Design review of a minibinder against THEP1

The target was the nucleoside-triphosphatase THEP1 from Sulfolobaceae.

Target sequence: MQTRLRVYITGEPGVGKTTIFLKVIDKLKSQGYSISGFYCPEVREKGQRIGFKIKSLDNEVEDWLASIYAKSSIKIGKYYITINEDIINKIKEKISKSEIIGIDEIGPMELSVPKLKEIIDYVLNEKPIVVAVVHRKISFKDGKTFVVTYENRNRLDNEIFNYIISSIQ

Starting minibinder sequence: DKDYGEVILEADYATKKQAKKATKLIKKKLKKLGITDYKLEVEENKFKLYGKPYAEYTIEVYKKNQ

In silico complex, binder last:
């Protein structure tokens, strides 16, 4: 019987969702699982957040997702979306070869990019195991949601990891 | 800008109420630390998600340039 598992990580802005996500991914990698996907780290200049990059989870593919400097037709908050479709295609190729997919974040910025939204929809519909950080205003009903708080963020990565392992074994 | 350049604090808040409360706490903390010459800005960042508009709020504190 093929496992179909959805694990969602959510919480208020700045609570540490990305840290929890990356710790869970690292724990799964250390167990020998093949994992792909992407995350979107902040870029700062003189303390000011000026944009976001997109990086594959193996850190082999990296480019700009959005910034305050480059003008484009899509603006989310103060950031203009600048992602190159070639980067999206490279990430999609890696995703197609993996059974466990991690995404940080399924949110307004990522969903504003048509080809990235297509990948997210493909992952959510077709891949067997998904671990995703989800924007606080999105609620998916097809999986288990873990809410990161200041009180639990020192232990929640272990809880999520144990849940995943117990569910696929 | 020319007089205030380095951001020494940046934080995001889900609601205007949370940002207003945080502004008061940040100002108290800066005063306690003896930092009196700064610029504090609150930005409203507008988003759409599945066609529904919402906002988030960013507080930025800029320190005076030398």
């Amino acid at each position: 019987m093929q496992t179909r598992l959805r694990v969602y990580i959510t919480g208020e802005p700045g609570v540490g969702k990305t840290t929890i996500f990356l710790k869970v991914i690292d724990k799964l990698k250390s167990q020998g699982y093949s994992i792909s996907g992407f995350y979107c780290p902040e870029v700062r200049e003189k303390g000011q957040r000026i944009g976001f990059k997109i990086k594959s989870l193996d850190n082999e593919v990296e480019d700009w997702l959005a910034s305050i400097y480059a003008k484009s037709s899509i603006k989310i908050g103060k950031y203009y979306i600048t992602i190159n479709e070639d980067i999206i295609n490279k990430i999609k190729e890696k995703i197609s070869k993996s059974e466990i997919i991690g995404i940080d974040e399924i949110g307004p910025m990522e969903l504003s990019v048509p080809k990235l939204k297509e990948i997210i929809d493909y992952v959510l519909n077709e891949k067997p195991i998904v671990v995703a950080v989800v924007h606080r205003k999105i609620s998916f009903k097809d999986g288990k949601t873990f809410v990161v708080t200041y009180e639990n963020r020192n232990r929640l990565d272990n809880e999520i990891f144990n849940y995943i392992i117990s569910s696929i074994q | 800008d020319k007089d205030y350049g380095e951001v020494i604090l940046e934080a995001d808040y889900a609601t205007k109420k949370q940002a207003k409360k945080a502004t008061k706490l940040i100002k108290k903390k800066l005063k306690k630390l003896g930092i009196t010459d700064y610029k504090l800005e609150v930005e409203e960042n507008k988003f759409k998600l599945y066609g529904k508009p919402y906002a988030e709020y960013t507080i930025e504190v800029y320190k005076k340039n030398q």

All structures here were computed rather than measured, so every effect on binding is a prediction.

In trial 1, with E10T and A55Q, predicted binding weakened. Binder Glu10 had formed a salt bridge with target Arg44 and a hydrogen bond to the backbone of target Arg49, while binder Ala55 only grazed target Arg136. The variant could not be placed reliably, but losing the acid at position 10 was a plausible cause.

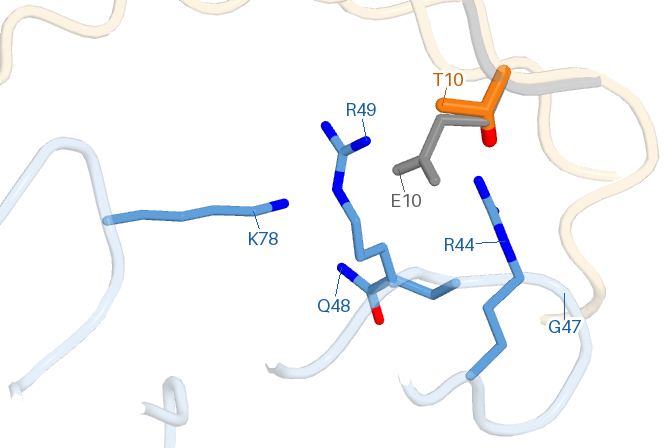
E10T overlaid on the earlier pose, with the old side chain gray, the new one orange and target residues, including Arg44 and Arg49, blue. Here and below, any dashes link polar atoms that lie close in one sampled model; a bond that most other predictions lack is treated as absent in the text.

With E43Y and Y54E applied in trial 2, modeled binding was enhanced. Binder Tyr54 had hydrogen-bonded to target His135 and rested against target Lys137. Glutamate kept the lysine contact and added a salt bridge to it. Position 43 gave up a salt bridge to target Lys78 without a stable replacement, so Glu54 seemed the likelier contributor. Both mutations were carried forward.

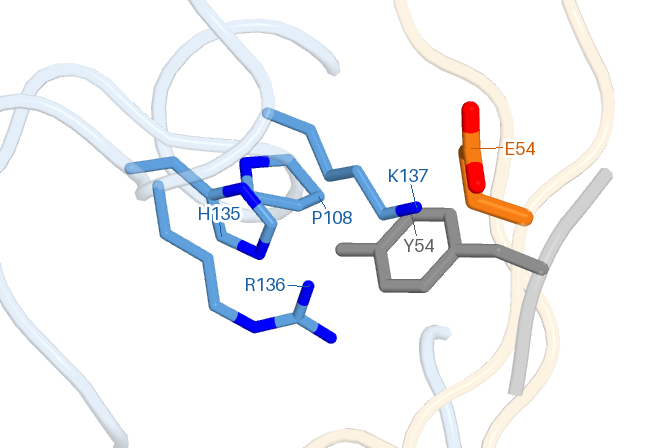
Y54E beside target His135, Arg136 and Lys137.

Carrying V7I, A14E, F47K and E54I in trial 3, the binder formed a predicted interaction far weaker than that of the best design so far. No dependable pose emerged. Isoleucine could not keep the salt bridge to target Lys137, and lysine was probably a poor substitute for the ring of binder Phe47 against target Pro108 and His135.

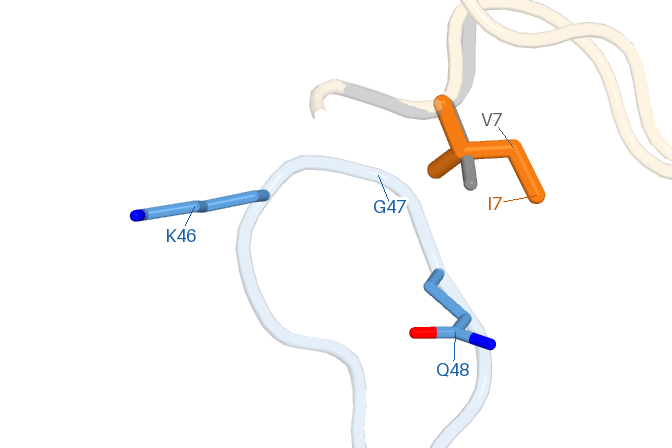
V7I on the earlier pose, near target Lys46, Gly47 and Gln48.

The Y13H and E56K variant of trial 4 was predicted to bind much worse. Binder Tyr13 had made little contact, but binder Glu56 had hydrogen-bonded to target His135 and paired with target Arg136. Reversing its charge probably turned attraction into repulsion, although there was no reliable pose to confirm this.

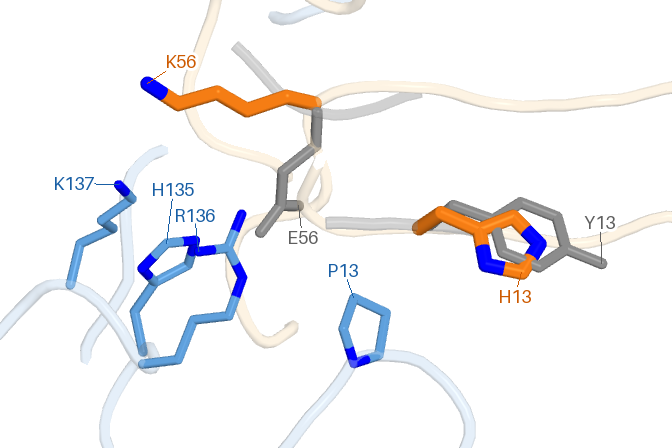
E56K and Y13H on the earlier pose, near target Pro13, His135 and Arg136.

With E6K, E10K, K48N and E56S in trial 5, predicted binding weakened sharply, and the binder's placement became uncertain. Its positions 6 and 48 had been marginal, whereas its Glu10 had paired with target Arg44 and Lys78, and its Glu56 with target Arg136. Replacing these acids probably spoiled the charge match with a basic surface.

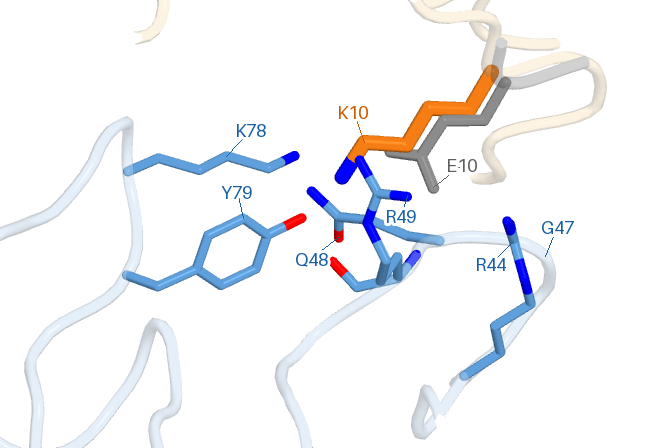
E10K on the earlier pose, near target Arg44, Arg49 and Lys78.

With Y4F, A14K, Q18E and E54Y applied in trial 6, computed binding was reduced. Binder Lys14 reached target Glu12 but also brought positive charge close to target Arg136. The restored Tyr54 lay against the target and hydrogen-bonded to that arginine, at the cost of the salt bridge to target Lys137. The new residues at 4 and 18 had no lasting contacts, and those gained by binder Tyr50 did not rescue the variant.

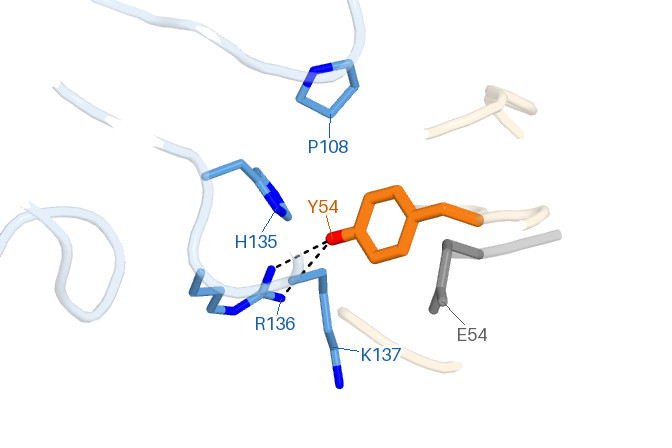
E54Y among target Pro108, His135, Arg136 and Lys137.

Carrying D12E and Q18H in trial 7, the binder formed a weaker modeled interaction than the best design so far. The longer acid kept the salt bridge to target Arg49 and touched target Pro13, while binder His18 found no steady partner. Binder Glu10 and Ala14 lost their hydrogen bonds to target Arg49 and Arg136, respectively, suggesting that the extra length disturbed its neighbors.

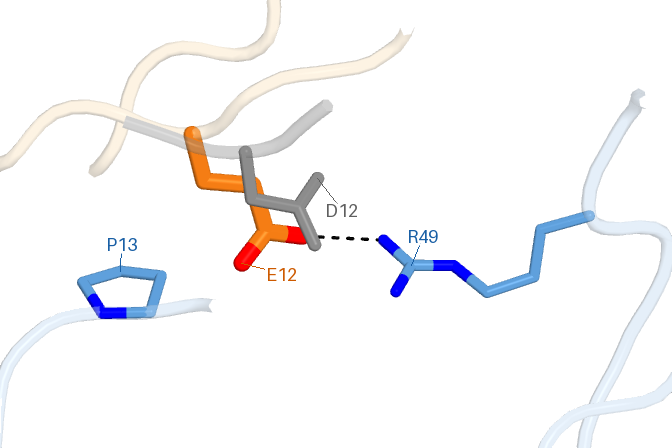
D12E beside target Pro13 and Arg49.

The E10Y, D12Y, L49I and Y50I variant of trial 8 was expected to bind far worse, and it yielded no trustworthy pose. The new tyrosines removed the acids facing target Arg44 and Arg49. The isoleucines reshaped the binder's hydrophobic contact around target Ile138. Either change could have accounted for the decline.

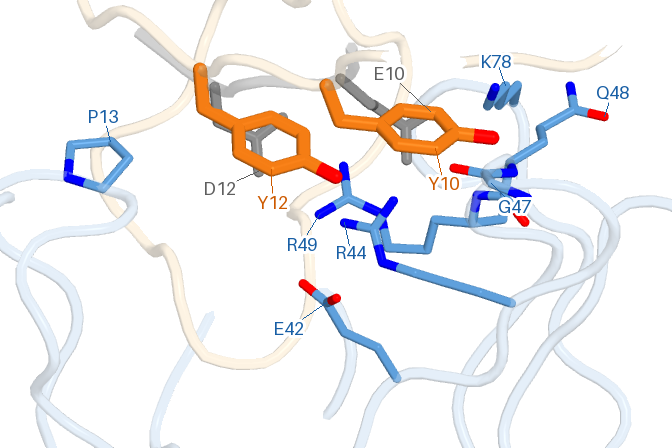
E10Y and D12Y on the earlier pose, near target Arg44, Arg49 and Lys78.

With E10L and E60Y in trial 9, predicted binding improved. Binder Leu10 traded salt bridges for packing against target Arg44 and Arg49, whose long side chains offer nonpolar surface as well as charge. Binder Tyr60 replaced a salt bridge to target Lys78 with a hydrogen bond and leaned on target Gln48. Binder Tyr43 also settled against that lysine, and binder Lys46 made a backbone hydrogen bond with target Gly77. Closer packing apparently outweighed the lost charge pairs, and both mutations were kept.

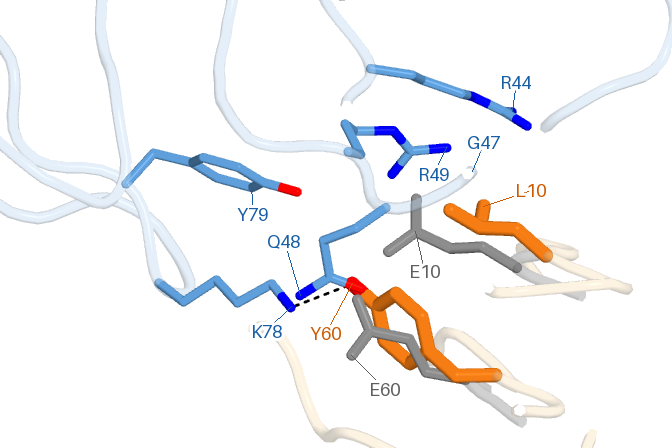
E10L and E60Y with target Arg44, Gln48, Arg49 and Lys78.

With L10I and K46W applied in trial 10, modeled binding was greatly reduced. Isoleucine branches close to the backbone and may have fitted target Arg44 and Arg49 less well than leucine. The bulky tryptophan may also have disturbed the backbone bond to target Gly77. Without a credible pose, neither idea could be checked.

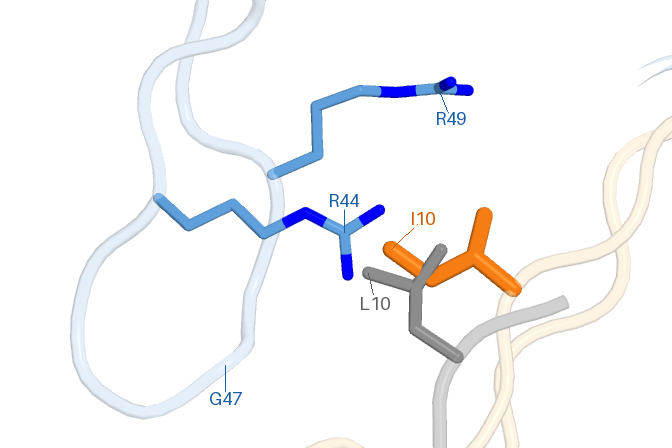
L10I beside target Arg44, Gly47 and Arg49.

Carrying L10Y, N45S, Y50W and E56L in trial 11, the binder formed a much weaker predicted interaction than the best design so far, with no settled placement. Leucine could not reproduce the polar bonds from binder Glu56 to target His135 and Arg136, and larger side chains at positions 10 and 50 may have crowded the interface.

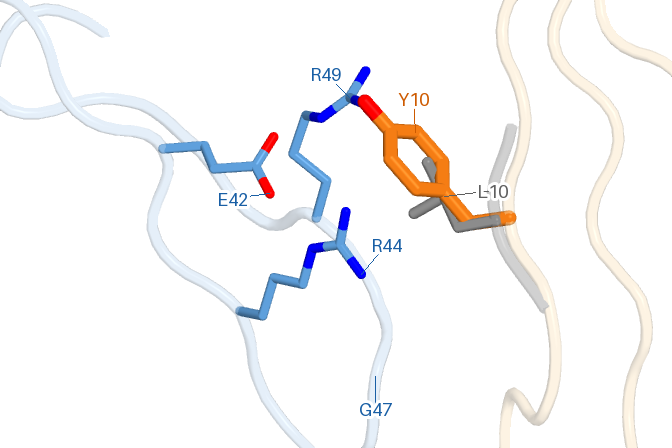
L10Y on the earlier pose, near target Glu42, Arg44 and Arg49.

The V7D and E56V variant of trial 12 bound far worse in the prediction, and its pose was unresolved. Aspartate put a charge where binder Val7 had rested on target Gly47 and Gln48, while valine removed the acid facing target His135 and Arg136. Both swaps plausibly mismatched their surroundings.

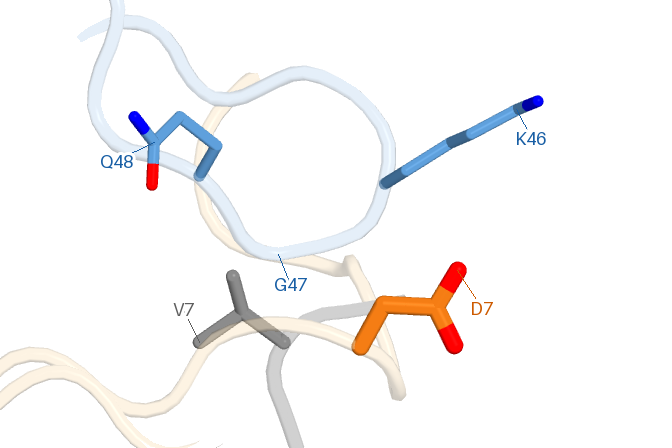
V7D on the earlier pose, near target Lys46, Gly47 and Gln48.

With Y43K and E54N in trial 13, computed binding fell steeply. Binder Tyr43 had lain against target Lys78, where another lysine would probably be repelled, and neutral asparagine could not keep the salt bridge to target Lys137. The complex was too uncertain to show any replacement contacts.

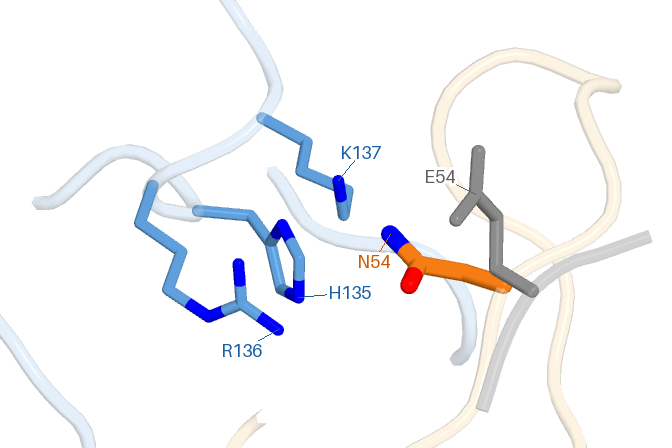
E54N on the earlier pose, near target His135, Arg136 and Lys137.

With V7A, L10A, F47L and L49Y applied in trial 14, expected binding was greatly reduced, and no convincing pose remained. The alanines shortened side chains that had covered target Arg44, Gln48 and Arg49. The other mutations altered the binder's Phe47 and Leu49, which together lay over target Pro108. Side-chain size and shape seemed to matter even with charge unchanged.

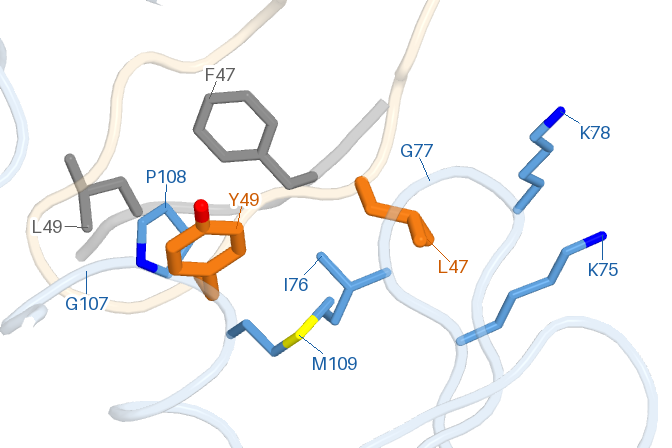
L49Y and F47L on the earlier pose, near target Ile76, Gly77 and Pro108.

Carrying V7E, A14D, Y43D and K46Q in trial 15, the binder formed a weaker predicted interaction than the best design so far. Its Glu7 and Asp14 made salt bridges to target Arg44 and Arg136, respectively, but the pose shifted. Binder Asp12 lost its bridge to target Arg49, position 43 pulled back from target Lys78, and position 46 lost its bond to target Gly77. The added acids apparently gained partners at the expense of the existing fit.

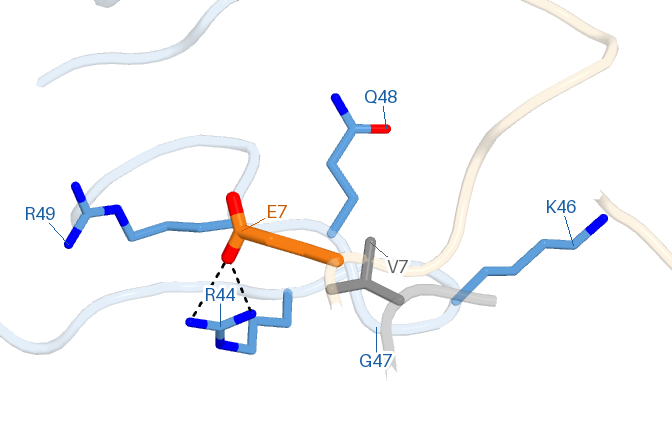
V7E with target Arg44, Gly47, Gln48 and Arg49.

The L10T and A55V variant of trial 16 was modeled as binding much worse. Binder Thr10 still touched target Arg49 but no longer Arg44, and binder Val7 lost its contacts with target Lys46 and Gly47. Position 55 remained marginal. Loosening of the binder's first strand was a possible cause, though the contacts did not fully explain so large a drop.

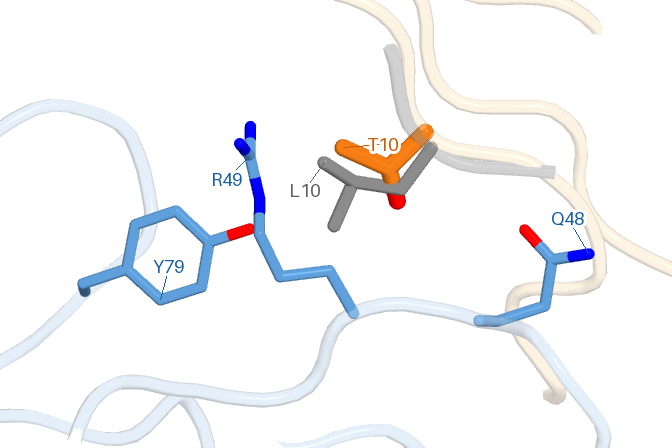
L10T near target Gln48, Arg49 and Tyr79, with the old binder laid onto the new pose.

With E56T and T58I in trial 17, predicted binding weakened severely, leaving the pose in doubt. Binder Thr58 had only brushed target Arg49. The likelier problem was position 56, where a short, neutral threonine could not replace glutamate's pairing with target Arg136 and might not have reached target His135.

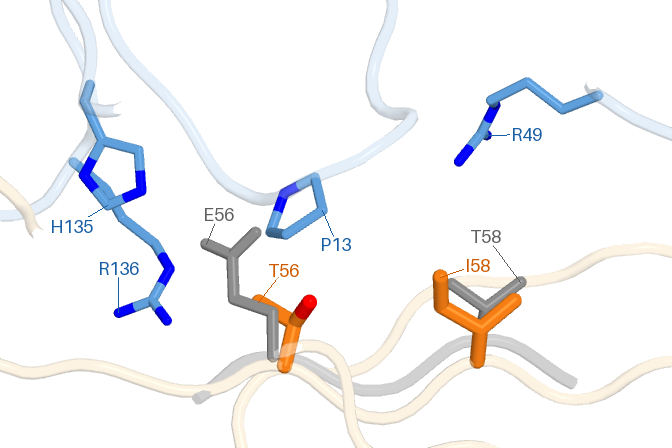
E56T and T58I on the earlier pose, near target Arg49, His135 and Arg136.

With L10D, A11R, A14L and K48E applied in trial 18, computed binding was enhanced. Binder Asp10 recovered the original glutamate's salt bridge to target Arg44 and hydrogen bond to the backbone of target Arg49. Binder Leu14 spread across target Glu12, Arg136 and Lys137, while the new residues at 11 and 48 made no persistent contact. Binder Gln18 and Glu41 gained bonds to target Glu12 and Lys78, respectively, although binder Val7 lost some contacts. No mutation could be credited alone, and all four were kept.

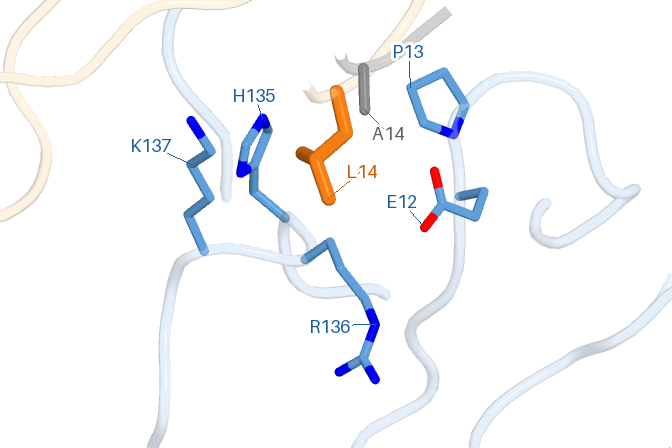
A14L among target Glu12, Pro13, Arg136 and Lys137.

Carrying V7T, D12E, Y50W and Y62Q in trial 19, the binder formed a far weaker modeled interaction than the best design so far. Its Thr7 and Trp50 kept their predecessors' contacts, but its Gln62 lost the hydrogen bond to target Lys78. The longer acid at position 12 still paired with target Arg49, and binder Asp10 left target Arg44 for that same residue, losing its backbone contact. As in trial 7, lengthening position 12 may have upset its neighbors.

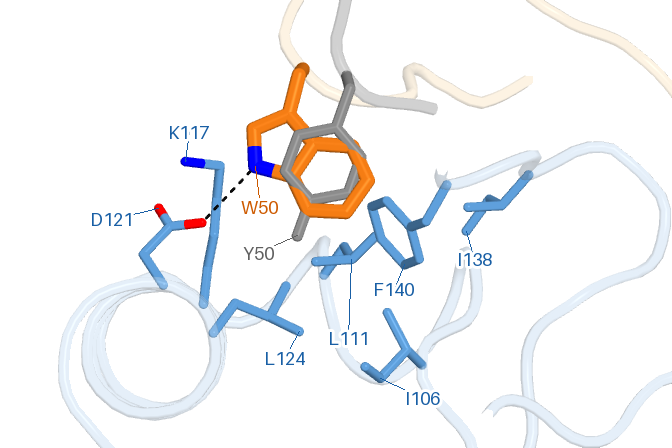
Y50W among target Leu111, Lys117, Asp121, Ile138 and Phe140.

The best design overall came from trial 18. It differed from the start by E10D, A11R, A14L, E43Y, K48E, Y54E and E60Y, and was predicted to bind far better, with a confidently modeled interface.

Final sequence: DKDYGEVILDRDYLTKKQAKKATKLIKKKLKKLGITDYKLEVYENKFELYGKPEAEYTIYVYKKNQ

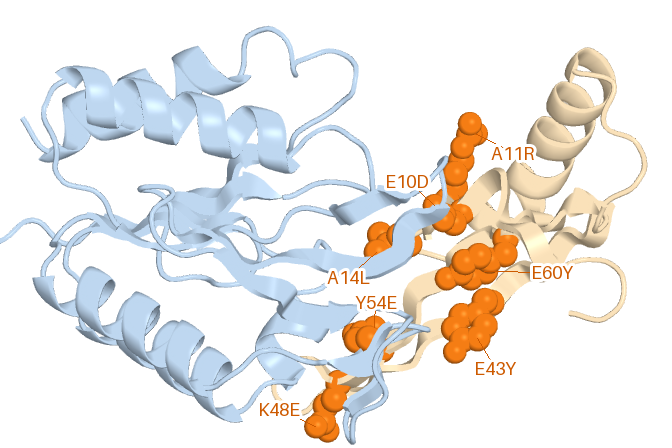
The final complex, with the target pale blue, the binder pale orange and side chains that differ from the start as orange spheres.

The predictions favored precisely placed acids against this target's basic residues, although every trial combined mutations and each positional preference was therefore an inference. On the binder, Asp10 paired with target Arg44, Asp12 with target Arg49 and Glu54 with target Lys137. Glu56 held target His135, and in earlier designs Arg136 too, and every variant that replaced it fared far worse. Position 10 also accepted glutamate or leucine, so either charge pairing or well-shaped packing seemed to serve there.

Around those acids, the predictions favored nonpolar and aromatic binder side chains: Phe47 and Leu49 over target Pro108 and His135, Tyr50 against target Leu111, Ile138 and Phe140, Leu14 along target Arg136 and Lys137, and Val7 on target Gln48. Binder tyrosines at 43, 60 and 62 supplied packing and hydrogen bonds around target Lys78. The changes to avoid, judging from the variants predicted to bind worse, were lysines facing the target's basic residues, threonine, isoleucine or tyrosine at position 10, a larger residue at 12, a charge at 14, loss of glutamate at 54 or 56, and extra acids that gained salt bridges while displacing the existing fit.